# A minibinder at the strand edge of a BsuPI domain protein

A histidine, with a ring that can both donate and accept hydrogen bonds, marks this site on the intracellular proteinase inhibitor BsuPI domain-containing protein from Phycisphaerae bacterium. All structures and outcomes here are computational predictions, not experimental measurements.

Target sequence: MKYAVCTLAIALAVVTGCERNVAHQRQVLAARAEDIRLTLSLSTTALAAGQDVHVIATAVNNTRRPLEITASTSALVIVRLWRQTPSGWTQVREYPETALQVLHPWTLAPGEQREFEWTLTVEPNWPPNEPLRMTAELNGHPARSAPVALRVTAATK

Starting binder: MKEYKGYTLKLYVKKEKDKNRVFKEMIIYKGKDKIFYQQSYTNKMSEDEVREAAYKEFKSIVDNLQ

Modelled complex:
């Protein structure tokens, strides 16, 4: 009975603290990540050096209220290229490579879909002949895309 | 083209009626240097609303550079 009481008291404290923590975590998720669905699309995932690839990041406001977002730079969306290493995934490139160092406020209307488009050129420093991943993220918001797997074949001479 | 505090905005806005979305291409210059570039589509704003938002965005960016 002492162990059950201690377990019950710990469970009650965990439930109460968990409810507070769940409320904080739910507030973070409700106010941030789940409010915007971000997806990433590439025109092709089998690439060759020097090839252009069309990249689309699509942000959808899943709420019924306008969402105000302030990016920390002029870049509203950041696209990252990753390679696999023994320690996990390591970033190789970031796009845009440069951005104005300004706060950049913008708004997504309720239910709005905003598509951001780029053409990227496969550059020599994209690792050839190995698995790569590309991700998109909103600058100033926790929305993140699922990674898109891709591969670059080495240029032939 | 619009000028504001020594910066120039080049803005192209076009509704794609067949897809019910509005395209925006927005470029900011300082002199001849292109310092900002963005292309996007939205499905919730008219051409006029997109232009107005872009002008506000342009002024905000320039004001934050000062």
């Amino acid at each position: 009975m002492k162990y059950a009481v201690c377990t019950l008291a710990i469970a009650l404290a965990v439930v109460t603290g968990c409810e507070r923590n769940v409320a904080h975590q739910r507030q973070v998720l409700a106010a941030r990540a789940e409010d915007i669905r971000l997806t990433l699309s590439l025109s092709t995932t089998a690439l060759a050096a020097g090839q252009d690839v069309h990249v689309i990041a699509t942000a959808v406001n899943n709420t019924r209220r306008p969402l105000e977002i302030t990016a920390s730079t002029s870049a509203l969306v950041i696209v990252r290229l990753w390679r696999q290493t023994p320690s996990g995934w390591t970033q190789v490139r970031e796009y845009p490579e440069t951005a104005l160092q300004v706060l950049h406020p913008w708004t997504l209307a309720p239910g709005e879909q905003r598509e951001f488009e780029w053409t990227l050129t496969v550059e020599p420093n994209w690792p050839p002949n190995e698995p790569l991943r590309m991700t998109a993220e909103l600058n100033g918001h926790p929305a993140r895309s699922a990674p898109v797997a891709l591969r670059v074949t080495a240029a032939t001479k | 083209m619009k000028e504001y505090k020594g910066y120039t905005l080049k803005l192209y806005v076009k509704k794609e009626k067949d897809k019910n979305r509005v395209f925006k291409e927005m470029i900011i210059y300082k002199g001849k240097d292109k310092i900002f570039y963005q292309q996007s589509y939205t499905n919730k704003m008219s051409e006029d609303e997109v232009r107005e938002a872009a002008y506000k965005e342009f002024k905000s960016i320039v004001d934050n550079l000062q």

The binder has 66 residues, so any residue numbered above 66 belongs to the target, and the others named here are the binder's. The binder's fourth strand and the loop after it pair with the target backbone at Q113, E115 and E117, while its helix lies over V102 and the histidine, H104. Each trial makes a replacement in the template, meaning the best design so far.

## The helix face

Q: What does S60→N do in the binder's helix?

A: The calculation favors it, and N60 enters the template. Serine only grazes P105, whereas the longer asparagine brushes both L103 and P105. Its extra reach may help, though such light contacts hardly explain the gain.

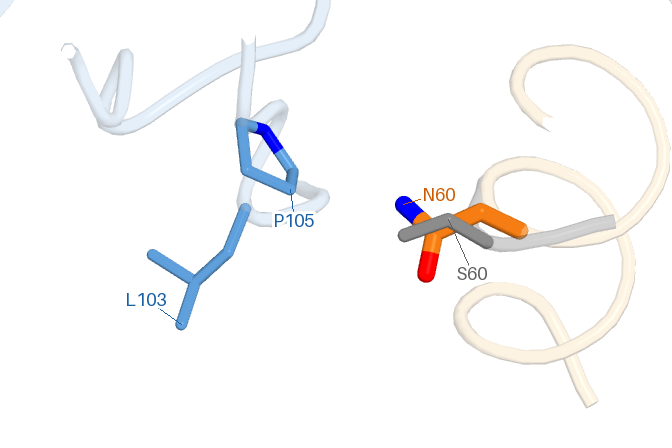
S60→N beside target L103 and P105, with the old side chain gray, the new one orange and target residues blue. Here and below, any dashes link polar atoms that lie close in one sampled model; a bond that most other predictions lack is treated as absent in the text.

Q: What about I61→L, next along the helix?

A: The calculation is indifferent, so I61 stays. Isoleucine lightly touches L100, V102 and H104, while leucine settles against H104 alone. These equally sized hydrophobic residues seem to offer an even trade.

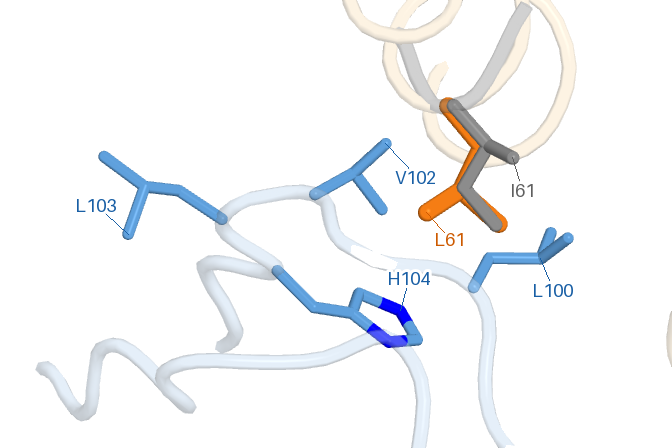
I61→L with target L100, V102, L103 and H104.

## The end of the fourth strand and the loops

Q: How does T42→V fare at the end of the fourth strand?

A: It is strongly disfavored. Threonine hydrogen-bonds to E112, and with valine the binder can no longer be placed reliably on the target. Valine has nearly the same shape but a methyl in place of the hydroxyl, which suggests that this carboxylate needs a polar partner.

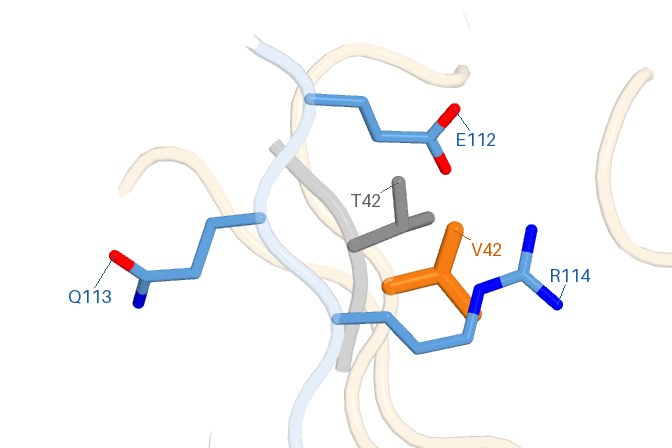
T42→V with target E112, Q113 and R114.

Q: What comes of K19→R, in a binder loop?

A: Little changes in the calculation, and K19 remains. Both residues are positive, and neither keeps a lasting contact with the target.

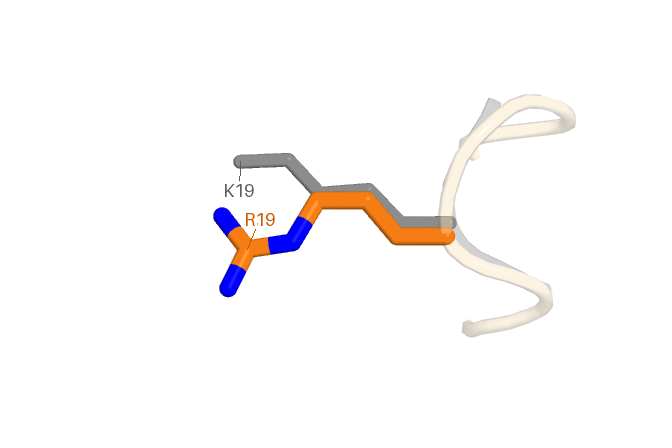
K19→R, with no target residue near enough to draw.

Q: And N43→I, in the loop after the fourth strand?

A: The calculation disfavors it heavily. N43 rests against Q113 and hydrogen-bonds to that residue's backbone through both its own backbone and its side chain. Isoleucine leaves the binding position uncertain, probably because it lacks the amide and its branched shape restricts the loop.

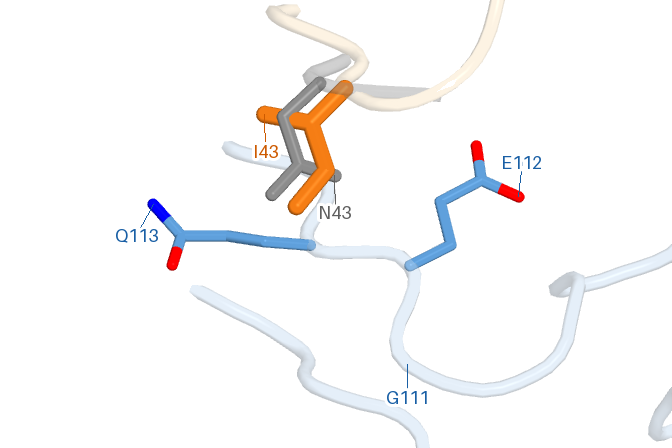
N43→I with target G111, E112 and Q113.

## The hydrophobic patch

Q: What happens with L65→I, near the end of the helix?

A: It is neither favored nor disfavored, and L65 is kept. Leucine nestles against L100 and V102, which isoleucine only skims. The looser fit appears tolerable at the helix tip.

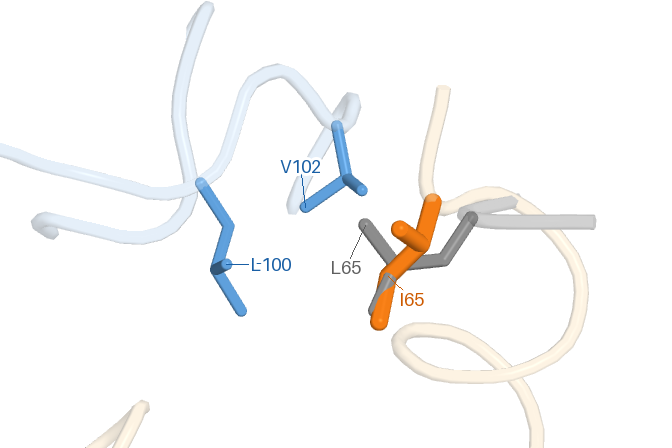
L65→I with target L100 and V102.

Q: How does the calculation treat I35→T, in the fourth strand?

A: It is disfavored by a wide margin. I35 lies against L100, but the threonine version has no dependable modelled arrangement on the target. A smaller side chain bearing a hydroxyl is probably a poor partner for leucine's hydrocarbon surface.

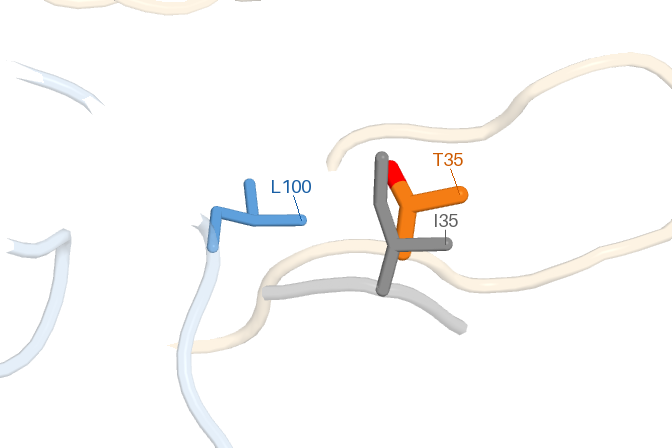
I35→T beside target L100.

Q: What about I35→V at the same position?

A: This is also disfavored, though less severely, so I35 stays. Valine keeps the contact with L100 but is a carbon shorter than isoleucine. Together, these trials suggest that both hydrophobic character and size matter here.

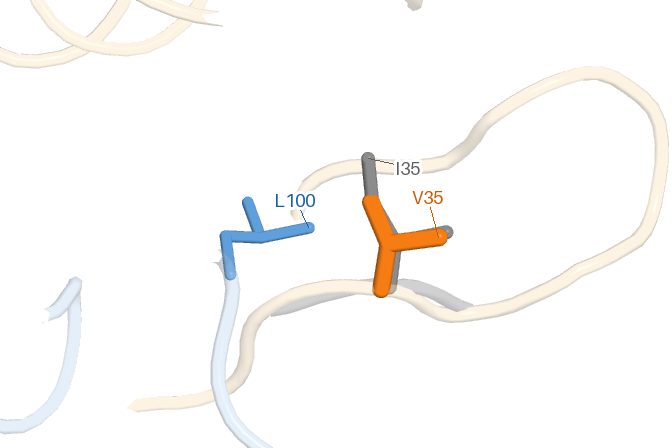
I35→V beside target L100.

## Around the target's turn and histidine

Q: What is the effect of K44→H, in the loop leading to the helix?

A: The calculation disfavors it. Lysine lies along G111 and E112, while histidine meets A109 and E112. A shorter, mostly neutral ring may suit this acidic turn less well than a flexible, positive chain.

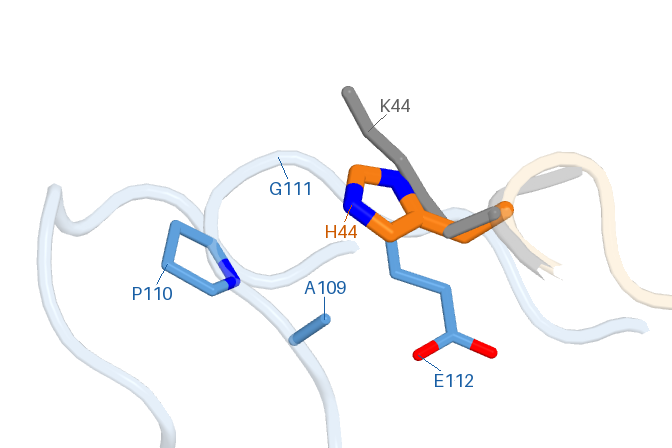
K44→H with target A109, P110, G111 and E112.

Q: How does E57→V turn out in the helix?

A: It is disfavored, and E57 remains. Glutamate leans on H104 and hydrogen-bonds to it, whereas valine keeps only the nonpolar contact. The lost bond need not be the cause, since valine branches close to the backbone and generally sits poorly in helices.

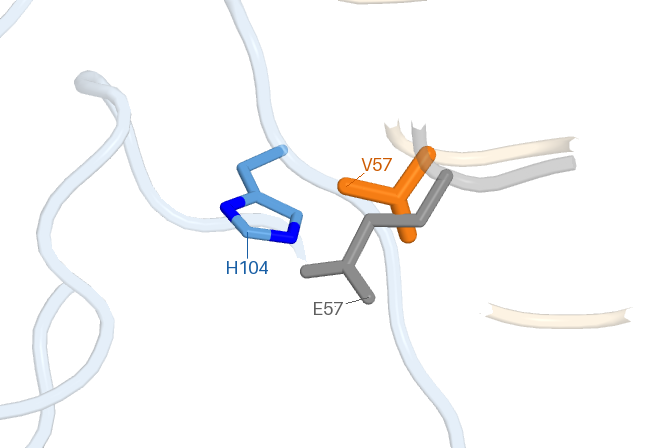
E57→V beside target H104.

Q: What follows from F36→L, in the fourth strand?

A: The calculation comes down strongly against it. The phenylalanine ring fits against S74 and H104, while leucine merely grazes S74 and L100. Elsewhere, N64 loses V102, I61 presses on H104, S40 meets R114, and K24 comes close to R114, a like charge. The ring probably helps set how the whole binder sits.

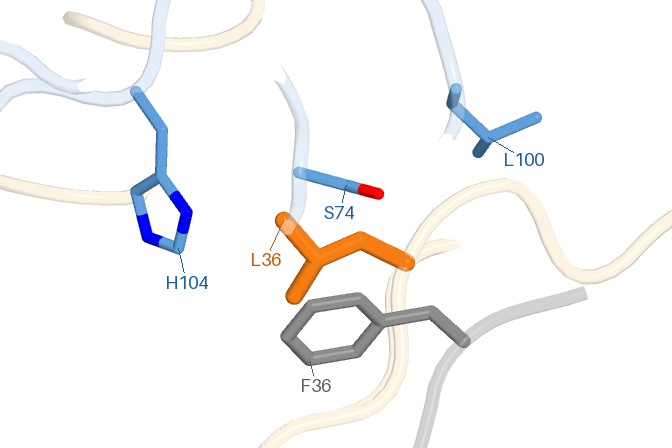
F36→L with target S74, L100 and H104.

## The paired strand, helix and outer loop

Q: What does Q39→R do in the middle of the fourth strand?

A: It is favored by the calculation, and R39 joins N60 in the template. Glutamine pairs with E117 backbone to backbone. Arginine preserves that pairing, lies along E117 and forms a salt bridge with it. Adding charge attraction to an existing strand pairing is the likely benefit.

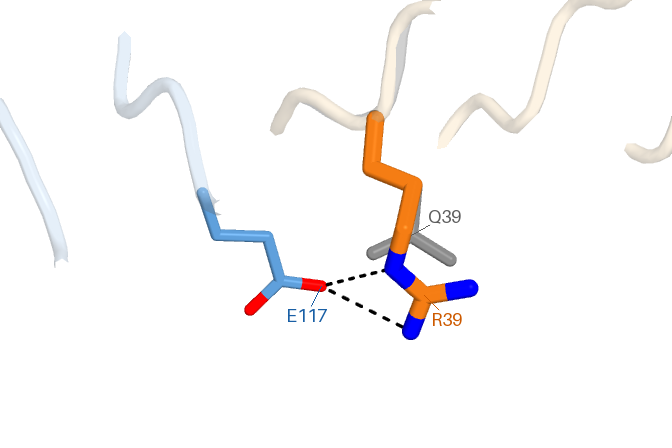
Q39→R beside target E117.

Q: How does I61→L fare on this template?

A: Again the calculation has no preference, and I61 is retained. As before, light contacts with L100, V102 and H104 give way to a firmer one with H104.

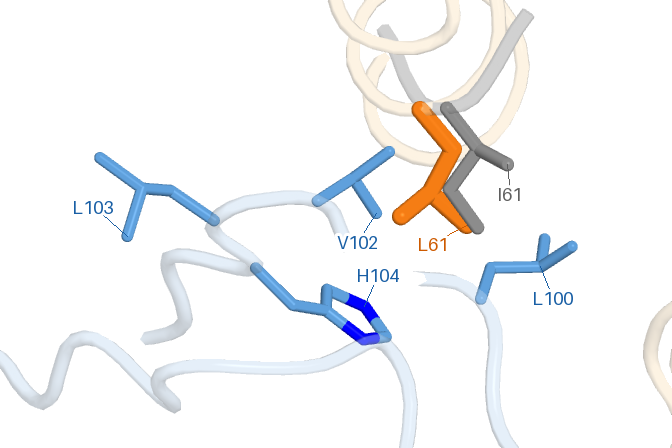
I61→L with target L100, V102, L103 and H104.

Q: And K19→R on this template?

A: The result is level, so K19 stays. Neither side chain engages the target steadily. N60 gains a hydrogen bond to the L103 backbone, without a clear predicted benefit.

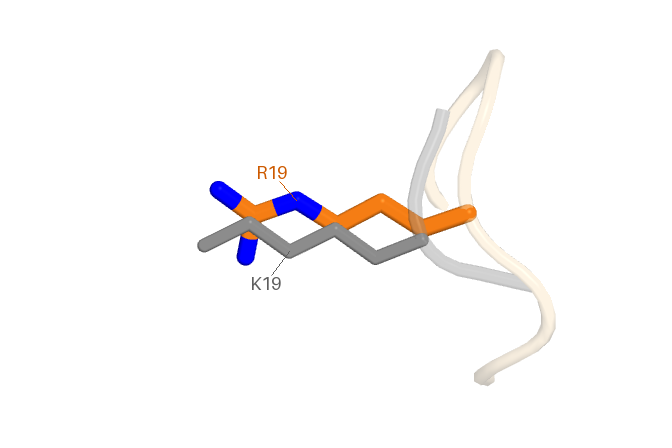
K19→R, with no target residue in drawing range.

## The strands and their neighbors

Q: What happens with Q38→R, in the fourth strand?

A: The calculation disfavors it. Glutamine rests on F116. Arginine keeps that contact, reaches L76, and hydrogen-bonds to H104 and the S74 backbone. However, F36 shifts from H104 to L100. Arginine may be crowding that ring out of place, at a cost its own new contacts do not repay.

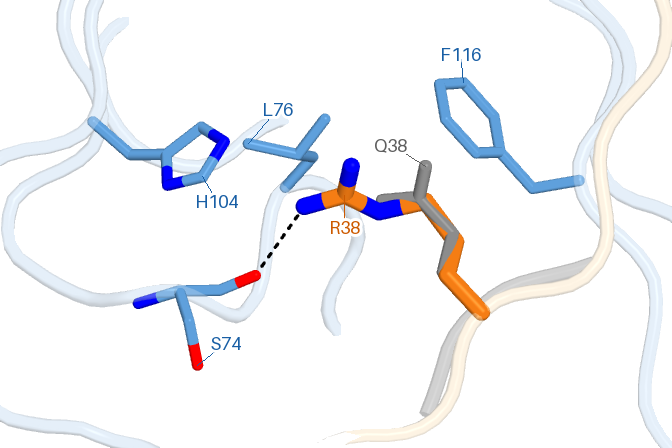
Q38→R with target S74, L76, H104 and F116.

Q: Where does K44→R leave the design?

A: It is about even with the template, which keeps K44. Lysine lies along G111 and E112, while arginine lies along A109 and E112 and hydrogen-bonds to the backbone of P110 and G111. Histidine makes a similar shift toward A109 and is disfavored, so length and positive charge may be what counts.

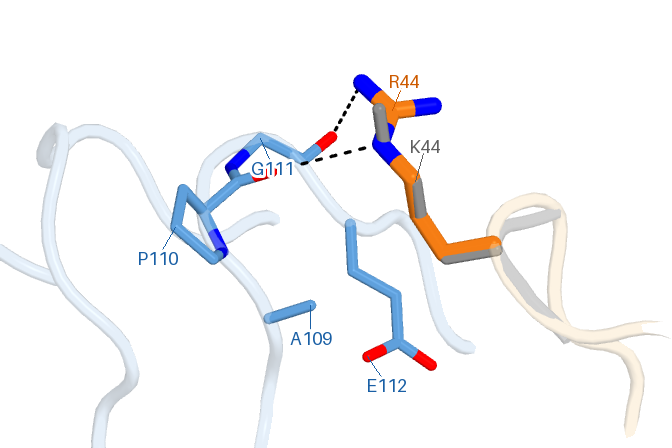
K44→R with target A109, P110, G111 and E112.

Q: What about F23→M, in the third strand?

A: The calculation sees little difference, and F23 stays. Phenylalanine just brushes E117, methionine makes no lasting target contact, and Q38 loses its contact with F116. The ring at position 23 seems to add little to the interface.

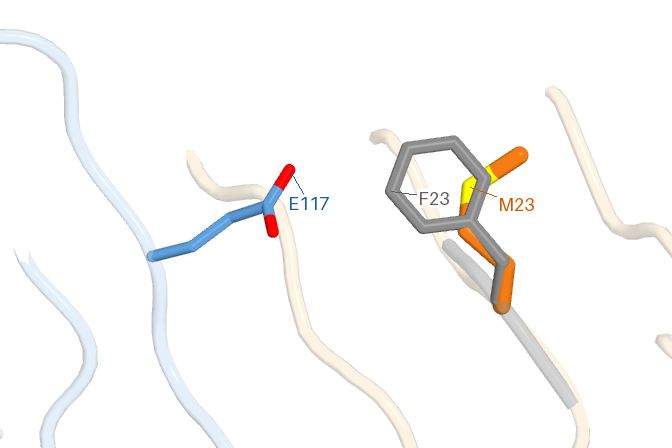
F23→M beside target E117.

## The helix beside the histidine

Q: What does E57→A do?

A: It is neutral in the calculation, and E57 is kept. Alanine gives up the hydrogen bond to H104 and scarcely reaches the ring, while N60 bonds to the L103 backbone and I61 settles against V102. The glutamate's bond thus looks dispensable. Alanine suits helices well, so valine's penalty may come from its shape, although the two are tested on different templates.

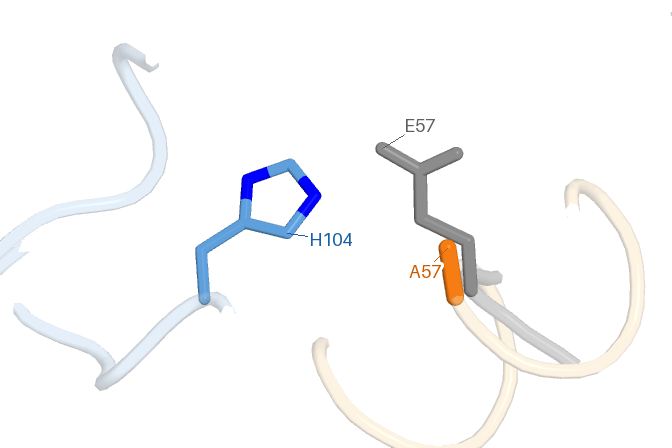
E57→A beside target H104.

## What this target wants

The best design carries Q39→R + S60→N. The calculation strongly favors it over the starting binder and models its interface with confidence.

Final binder: MKEYKGYTLKLYVKKEKDKNRVFKEMIIYKGKDKIFYQRSYTNKMSEDEVREAAYKEFKNIVDNLQ

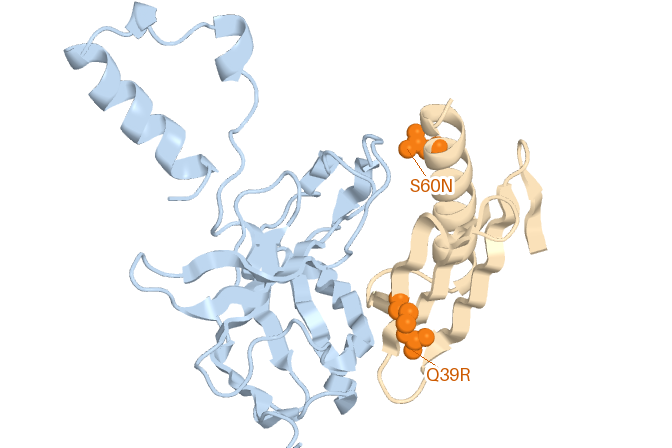
The final complex, with the target pale blue, the binder pale orange and the side chains that differ from the start as orange spheres.

The predictions favor a binder that pairs with the target's strand, with backbone bonds from R39 to E117, Y41 to E115 and N43 to Q113. Along this acidic edge they favor arginine at 39, a hydroxyl at 42 for E112, an amide at 43, and lysine or arginine at 44. R21 forms a salt bridge with E115, and Q38 and S40 cover F116, though R21, S40 and Y41 are never varied.

On the neighboring surface, the predictions favor a full-sized hydrophobic residue at 35 against L100 and an aromatic ring at 36 against S74 and H104. In the helix, N64 and L65 cover V102, and asparagine is preferred to serine at 60. Positions 61 and 65 accept leucine or isoleucine, 57 accepts glutamate or alanine, and 19 and 23 tolerate the replacements tried.

The predictions argue most strongly against valine at 42, isoleucine at 43, threonine at 35 and leucine at 36. They also discourage valine at 35 or 57, histidine at 44, and arginine at 38, where extra contacts come with a poorer predicted interface.